The target is Hsp20, a small heat-shock protein from Campylobacterota, and the sequence used here may represent a single domain of it.

Target sequence: MSKIAKEVQKVEKKIEEGVVETAQKAKEALANVASHLPFANLSHNKAKEAFTIEVDLPGVKKEDISVNIEGDYLNVTGTRFMKEETKKEDYYLLESAYGKFARSFYLPEDIDRDSIDAQYKDGRLTLSFEKIAAKKRREVSVK

The site combines a largely nonpolar helical face, running from Val19 to His36, with strands and loops that include Leu42, Phe51, Tyr106 and Phe129. The binder is a 79-residue minibinder with three helices.

Starting binder sequence: NEYEELVEEYEEMIEDFQEAFEILKELPEEEAEEVADQAMLLMMASGFPKKLTSKSERAKKVAEEFKEIRKKFEEFKNQ

Predicted starting complex, target first:
């Protein structure tokens, strides 16, 4: 083990630690973005090239939820009705908690619009997405 | 009002996306790709309601700024 080889390893370790700290700063900035996105859980299965967005809509009936695609956006709209026993003046802030709501999700060009699926269960709307498979891949059977 | 508060939240998100983008330019390719993947997922969840662009010039500016930062991340990933 040469003295030079040991010094190179020390420098490489310091560089790696600096990269980890720098990457963490970027992830912290993105965590701040996430803090503005209430009622949504996001996941990406990189191995399957699939995405899931979970939107928490407690107290909303499935029949009062609409999911539609317009252009590059998937729109979740609907109405959350206030329970009769809870009055408006009992809330400190109520403007968007009850009544009509609208949430839009941007769909990148590589998302397969036909793969989009929406399921609602126990107050949670689950949106599933897949990337576009390469369309030139066609196996035509000669029979 | 509720529209102004929502626009302010999007303005804050734009600043954070821009910070993340400036940082990823300093990262090695593997780490930068992780940041870019996470940013794109959050951008999907951060869709700016198109209705708001008709409410004020501030909202129009925010929508344009979102489009610009999104384009920067997409260009980075497609290089």
């Amino acid at each position: 083990m040469s003295k030079i080889a040991k010094e190179v390893q020390k420098v490489e370790k310091k560089i790696e630690e600096g990269v980890v700290e720098t990457a963490q700063k970027a992830k912290e900035a993105l965590a701040n973005v996430a803090s503005h996105l209430p009622f949504a859980n996001l996941s990406h299965n990189k191995a399957k090239e699939a995405f899931t967005i979970e939107v928490d809509l407690p107290g909303v009936k499935k029949e009062d939820i609409s999911v539609n695609i317009e252009g590059d956006y998937l729109n979740v709209t609907g109405t959350r009705f206030m329970k009769e026993e809870t009055k408006k003046e009992d809330y400190y802030l109520l403007e968007s908690a009850y009544g009509k709501f609208a949430r839009s999700f941007y769909l990148p060009e590589d998302i397969d619009r036909d793969s989009i699926d929406a399921q609602y269960k126990d107050g949670r709307l689950t949106l599933s997405f897949e990337k576009i498979a390469a369309k030139k891949r066609r196996e035509v059977s000669v029979k | 009002n509720e529209y102004e508060e929502l626009v302010e939240e999007y303005e804050e998100m734009i600043e954070d996306f821009q910070e993340a983008f400036e940082i990823l330019k300093e990262l090695p390719e593997e780490e930068a790709e992780e940041v870019a993947d996470q940013a794109m997922l959050l951008m999907m969840a951060s869709g700016f309601p198109k209705k708001l662009t008709s409410k004020s010039e501030r909202a129009k500016k925010v929508a344009e700024e979102f489009k610009e930062i999104r384009k920067k991340f997409e260009e980075f990933k497609n290089q």

All structures are computer predictions, and every effect on binding is estimated from them rather than measured.

## Step 1: Leu27Arg and Glu31Asn

Grafting Leu27Arg and Glu31Asn onto the starting design loosens its predicted grip on the target. Binder Leu27, in the loop after helix 1, touches target Thr22 and Ala23, whereas arginine keeps only Thr22. Binder position 31 trades target Val19 for Ala23, and binder Pro28 also leaves Val19. Weaker cover of this nonpolar patch may explain the loss, and both swaps are dropped.

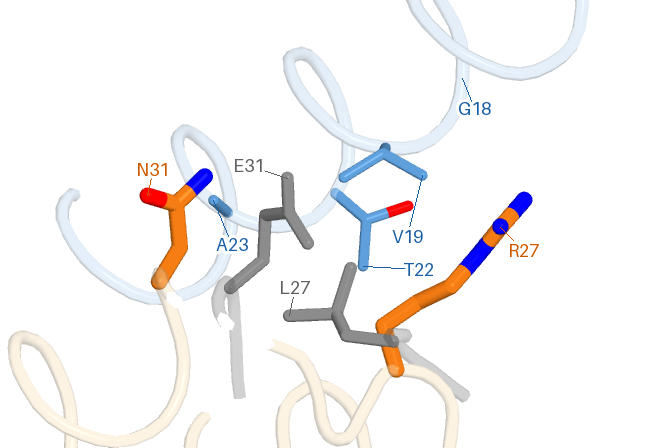
Leu27Arg and Glu31Asn near target Val19, Thr22 and Ala23, with old side chains in gray, new ones in orange and target residues in blue. In every panel, a dashed line is a polar contact in that particular model; the text goes by what most predictions agree on, which may be fewer bonds.

## Step 2: Asp37Trp

Predicted affinity is maintained after Asp37Trp. On binder helix 2, a salt bridge to target Lys46 gives way to ring contacts with target His44, Phe51 and Lys131. The added surface seems only to offset the lost charge pair, so the aspartate stays.

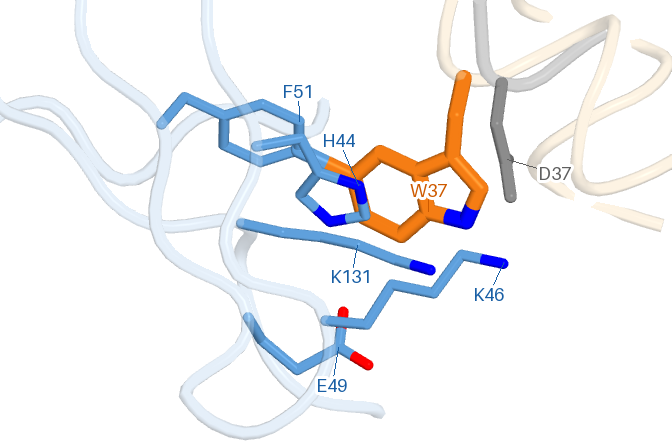
Asp37Trp with target His44, Lys46, Phe51 and Lys131.

## Step 3: Ile23Lys and Leu41Tyr

Carrying Ile23Lys and Leu41Tyr, the binder is predicted to bind about as well as the working design. The lysine, on helix 1, keeps the isoleucine's contacts but brings a like charge near target Lys25. The tyrosine, on helix 2, retains target Leu42 and Phe51 and exchanges Ser43 for a hydrogen bond to His44. The swaps may both be harmless or may cancel, and neither is kept.

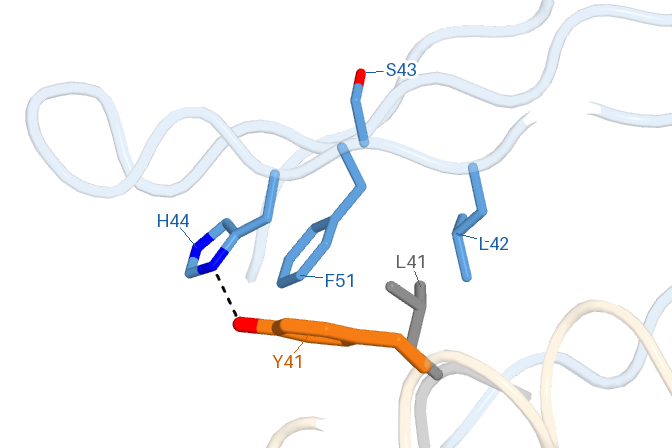
Leu41Tyr with target Leu42, Ser43, His44 and Phe51.

## Step 4: Lys77Arg

With Lys77Arg, the binder outperforms the working design in the predictions. The lysine on helix 3 has no lasting contact, but arginine forms a salt bridge with target Asp110. Its longer reach and broad charged tip plausibly outweigh the nearby positive charge of target Lys131. Binder Asp37 also pairs with Lys131, and both it and binder Met40 gain target Phe51. Arg77 joins the working design.

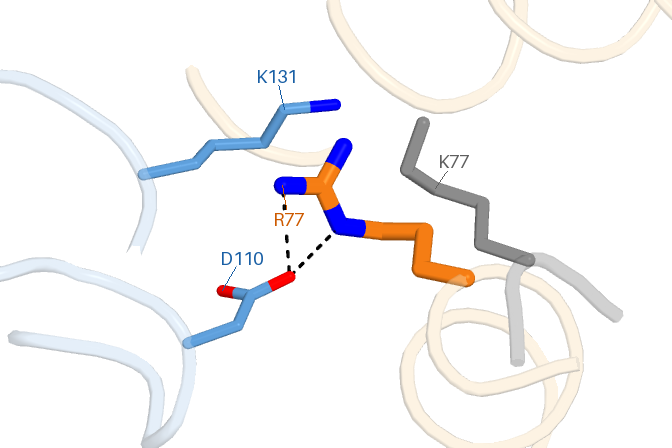
Lys77Arg with target Asp110 and Lys131.

## Step 5: Leu27Ile and Met40Gln

The model suggests that Leu27Ile with Met40Gln hinders recognition of the target. Isoleucine preserves the contacts of binder Leu27. On helix 2, Met40 lies against target Phe51, Pro108 and Ile111; glutamine loses Ile111 while gaining a hydrogen bond to Asp110, and binder Met44 loses target Ile53. A polar amide probably suits this oily patch less well, although its effect is not isolated. The pair is discarded.

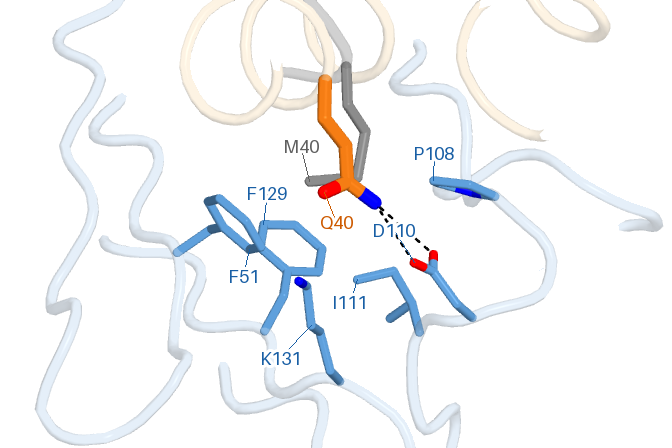
Met40Gln with target Phe51, Pro108, Asp110 and Ile111.

## Step 6: Met44Phe and Arg70Phe

Carrying Met44Phe and Arg70Phe, the binder is expected to attach much less firmly. Binder Met44, on helix 2, nestles among target Ile53, Tyr106, Pro108, Ile111 and Phe129, and its backbone hydrogen-bonds to that of Tyr106. Phenylalanine keeps most of this but trades Ile111 for Leu107. On helix 3, Phe70 loses the arginine's contact with Tyr106. The salt bridges from binder Glu34 and Asp37 to target Lys46 and Lys131 also vanish, suggesting that helix 2 shifts. Neither swap is kept.

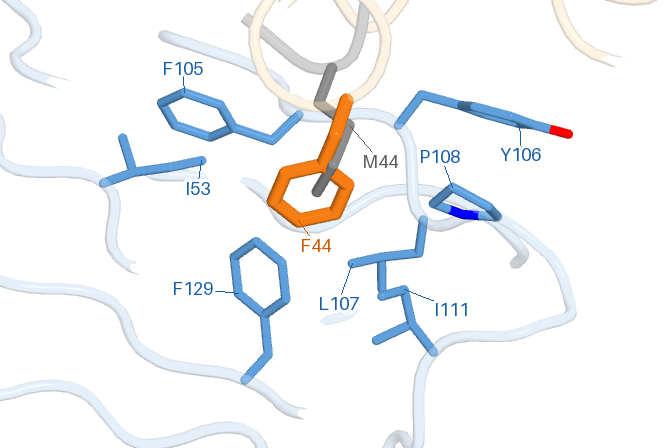
Met44Phe among target Ile53, Tyr106, Leu107, Pro108, Ile111 and Phe129.

## Step 7: Asp37Tyr and Met44Phe

Grafting Asp37Tyr and Met44Phe onto the working design greatly loosens its modelled grip. Tyrosine gives up the aspartate's contacts with target Phe51 and Lys131 and finds no steady partner. Phe44 gains target Leu42 but loses Ile53 and Ile111. Two large losses now share Met44Phe, which casts suspicion on the rigid ring without proving it responsible. The working design is unchanged.

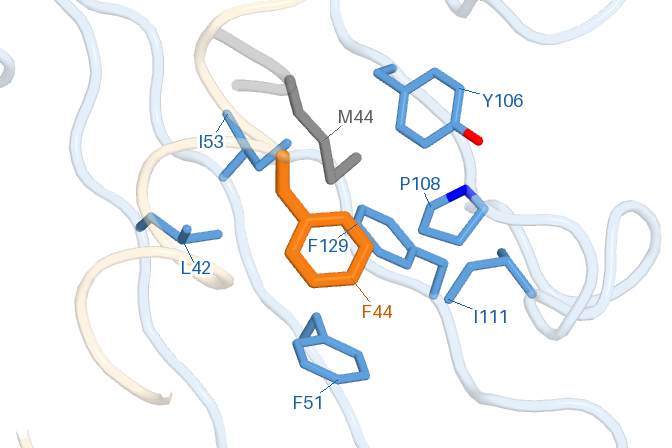
Met44Phe with target Leu42, Ile53, Pro108, Ile111 and Phe129.

## Step 8: Met13Leu and Asp16Leu

Computed affinity decreases following Met13Leu and Asp16Leu, both on binder helix 1. Leu13 keeps target His36 and trades Val33 for Leu37, while Leu16 keeps Val33 and adds Asn32. Binder Glu12 and Phe17 lose some contact with the target helix, but these mixed changes offer no clear explanation. Both swaps are dropped.

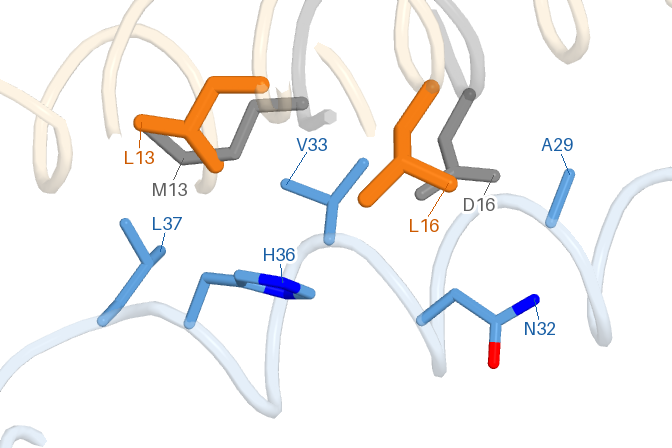
Met13Leu and Asp16Leu with target Asn32, Val33, His36 and Leu37.

## Step 9: Met44Tyr

Carrying Met44Tyr alone, the design is predicted to be a weaker binder than the working design. The backbone hydrogen bond to target Tyr106 survives, but the side chain loses Ile53 and Ile111 and meets Phe51 instead. Binder Asp37 and Met40 both lose Phe51, and Asp37 loses its salt bridge. Flexible methionine apparently fits this pocket better than an aromatic ring, and it stays.

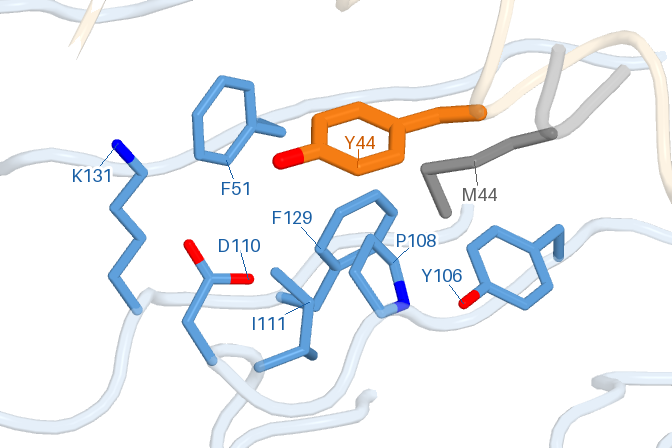
Met44Tyr with target Phe51, Tyr106, Pro108, Ile111 and Phe129.

## Step 10: Ala20Leu and Glu74Thr

With Ala20Leu and Glu74Thr, the binder is computed to outperform the working design. On helix 1, leucine extends the alanine's contact with target Leu30 to Ala29, plausibly filling space over a nonpolar surface. Binder Asp16 and Glu9 replace Glu12 as hydrogen-bond partners of target His36. On helix 3, threonine gives up a hydrogen bond to target Tyr106 and only grazes Pro108 and Asp110. The credit cannot be divided, and both swaps are carried forward.

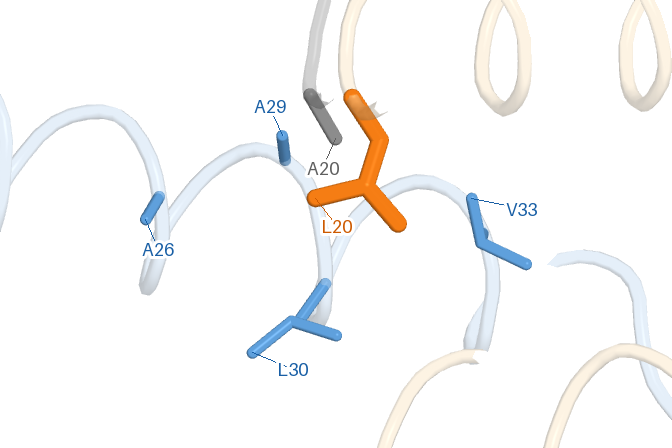
Ala20Leu with target Ala26, Ala29, Leu30 and Val33.

## Step 11: Tyr3Glu and Lys67Phe

The model suggests that Tyr3Glu with Lys67Phe enhances recognition of the target. Binder position 3 makes no lasting contact before or after, and Phe67, on helix 3, only brushes target Tyr73 where lysine had no partner. Elsewhere, binder Phe48 gains Tyr73 and a backbone hydrogen bond to target Ser104, and binder Thr74 meets target Glu109. The benefit may therefore be indirect, since the swapped residues' own contacts explain little. Both enter the working design.

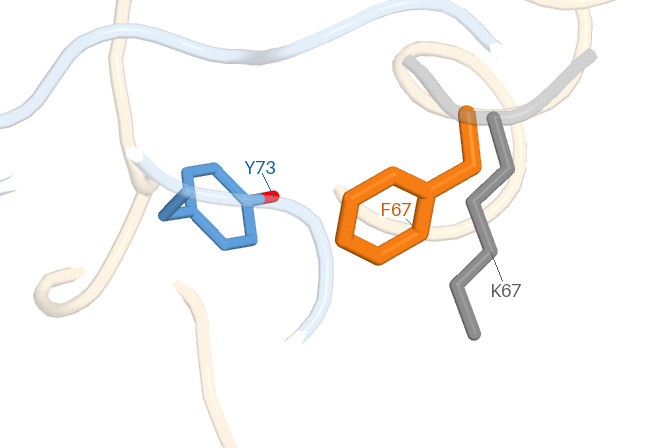
Lys67Phe with target Tyr73.

## Step 12: Leu41Tyr and Leu42His

Carrying Leu41Tyr and Leu42His, the binder is predicted to attach far less firmly. Tyr41 keeps the leucine's partners. Binder Leu42, on helix 2, sits among target Leu30, Val33, Ala34, Leu37 and Leu42; histidine loses Leu30 and brings polar atoms into this hydrophobic cluster. Because Tyr41 appeared in the neutral pair of step 3, histidine is the likelier cause. Both leucines stay.

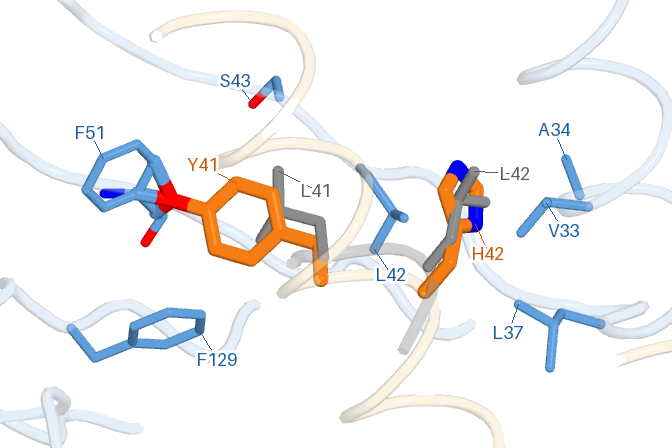
Leu41Tyr and Leu42His with target Val33, Ala34, Leu37, Leu42, Phe51 and Phe129.

## Step 13: Ser46Pro

Grafting Ser46Pro onto the working design sharply loosens its predicted grip. Proline makes fuller contact with target Leu37 than the serine does, yet binder Met43 loses target Tyr106 and binder Met44 loses Ile111. Proline lacks a backbone amide hydrogen and may distort the end of helix 2, next to the residues that hydrogen-bond to the target strand. Serine is retained.

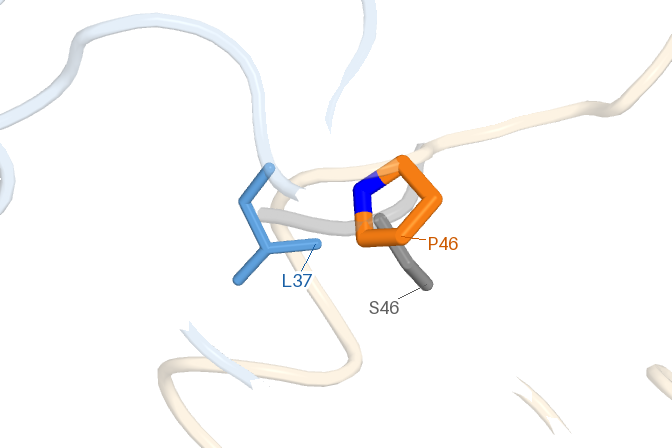
Ser46Pro with target Leu37.

## Step 14: Leu20Ala and Leu41Asp

Modelled affinity falls steeply following Leu20Ala and Leu41Asp. Returning to alanine gives up target Ala29, and binder Asp16 loses its hold on the target helix. Binder Leu41 rests against target Leu42, Phe51 and Phe129, whereas aspartate only skims Leu42, His44 and Phe51. A short, charged side chain probably suits this surface poorly, though the reversal at position 20 may contribute. Neither swap is kept.

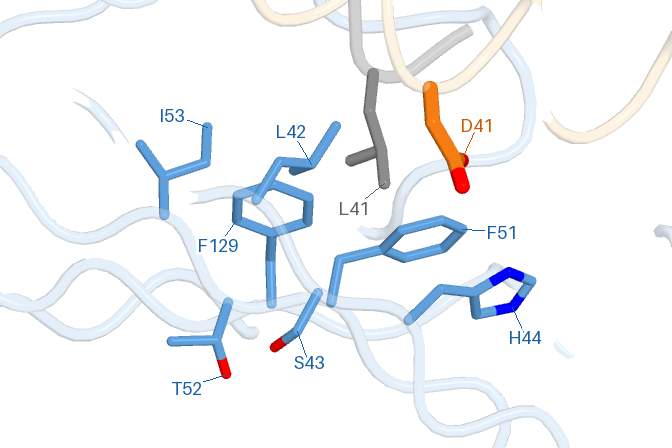
Leu41Asp with target Leu42, His44, Phe51 and Phe129.

## Step 15: Met44Gln and Arg70Lys

Carrying Met44Gln and Arg70Lys, the design is predicted to be a far weaker binder. The model cannot place it on the target with confidence, so no new contacts can be described. Glutamine would put a polar amide in Met44's hydrophobic pocket, and lysine might not reproduce Arg70's contact with target Tyr106 and hydrogen bond to Tyr73. Either could matter, and both are dropped.

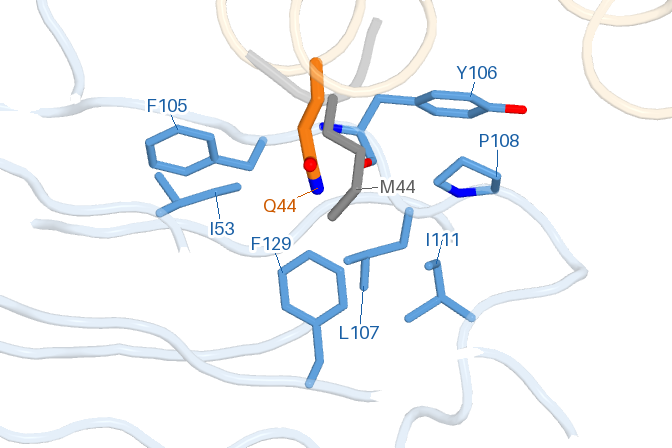
Met44Gln, laid onto the working design's pose, with target Ile53, Tyr106, Pro108, Ile111 and Phe129.

## Step 16: Asp16Gln and Arg70Val

With Asp16Gln and Arg70Val, the binder underperforms the working design in the predictions. Glutamine hydrogen-bonds to target Asn32 but abandons the aspartate's partner, His36. Valine still touches target Tyr106 but cannot hydrogen-bond to Tyr73. Binder Asp37 loses its salt bridge, and binder Met40 loses target Phe51 and Ile111. The cost may be spread over these changes, and the pair is discarded.

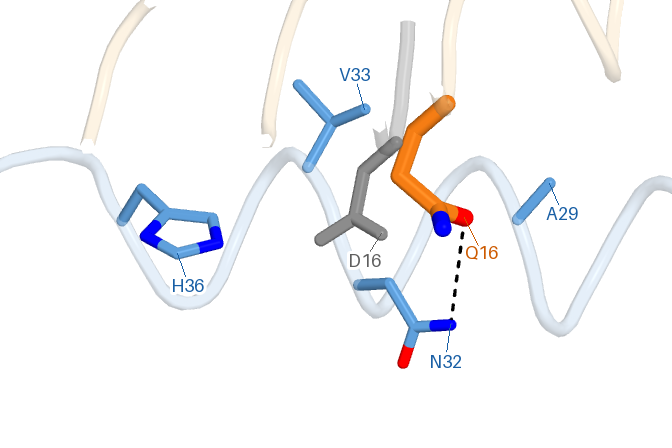
Asp16Gln with target Asn32, Val33 and His36.

## The resulting design

The best design is the one from step 11, which carries Tyr3Glu, Ala20Leu, Lys67Phe, Glu74Thr and Lys77Arg. It is predicted to bind far better than the starting design, with a confidently modelled interface.

Final binder sequence: NEEEELVEEYEEMIEDFQELFEILKELPEEEAEEVADQAMLLMMASGFPKKLTSKSERAKKVAEEFFEIRKKFTEFRNQ

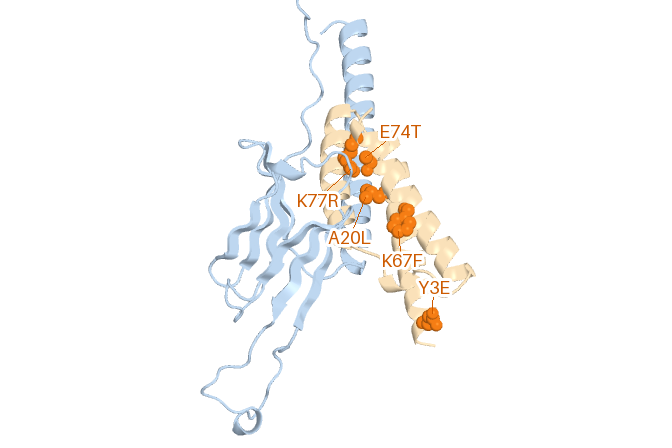
The whole final complex, with the target in pale blue, the binder in pale orange and side chains that differ from the start as orange spheres.

## What the target wants

The predictions favor a hydrophobic core on binder helix 2. Flexible Met44 fills the pocket around target Ile53, Ile111 and Phe129, Met40 and Leu41 cover target Phe51, and binder Leu42 meets the cluster around target Leu30 and Leu37. Backbone hydrogen bonds from binder Met44, Ala45 and Phe48 fasten this region to target Tyr106, Arg103 and Ser104.

Around that core, they favor arginine at binder position 77 facing target Asp110, and they retain acidic Glu34 and Asp37 opposite target Lys46 and Lys131, although tryptophan at 37 is neutral in the starting design. Evidence from paired swaps supports leucine at 20 over target Ala29 and Leu30, aspartate at 16 beside His36, and arginine at 70 near Tyr73 and Tyr106.

The predictions argue most directly against proline at binder position 46 and tyrosine at 44. They also disfavor phenylalanine at 44 and polar or charged side chains at 40, 41, 42 and 44, though these occur only in pairs, and tyrosine at 41 appears tolerable.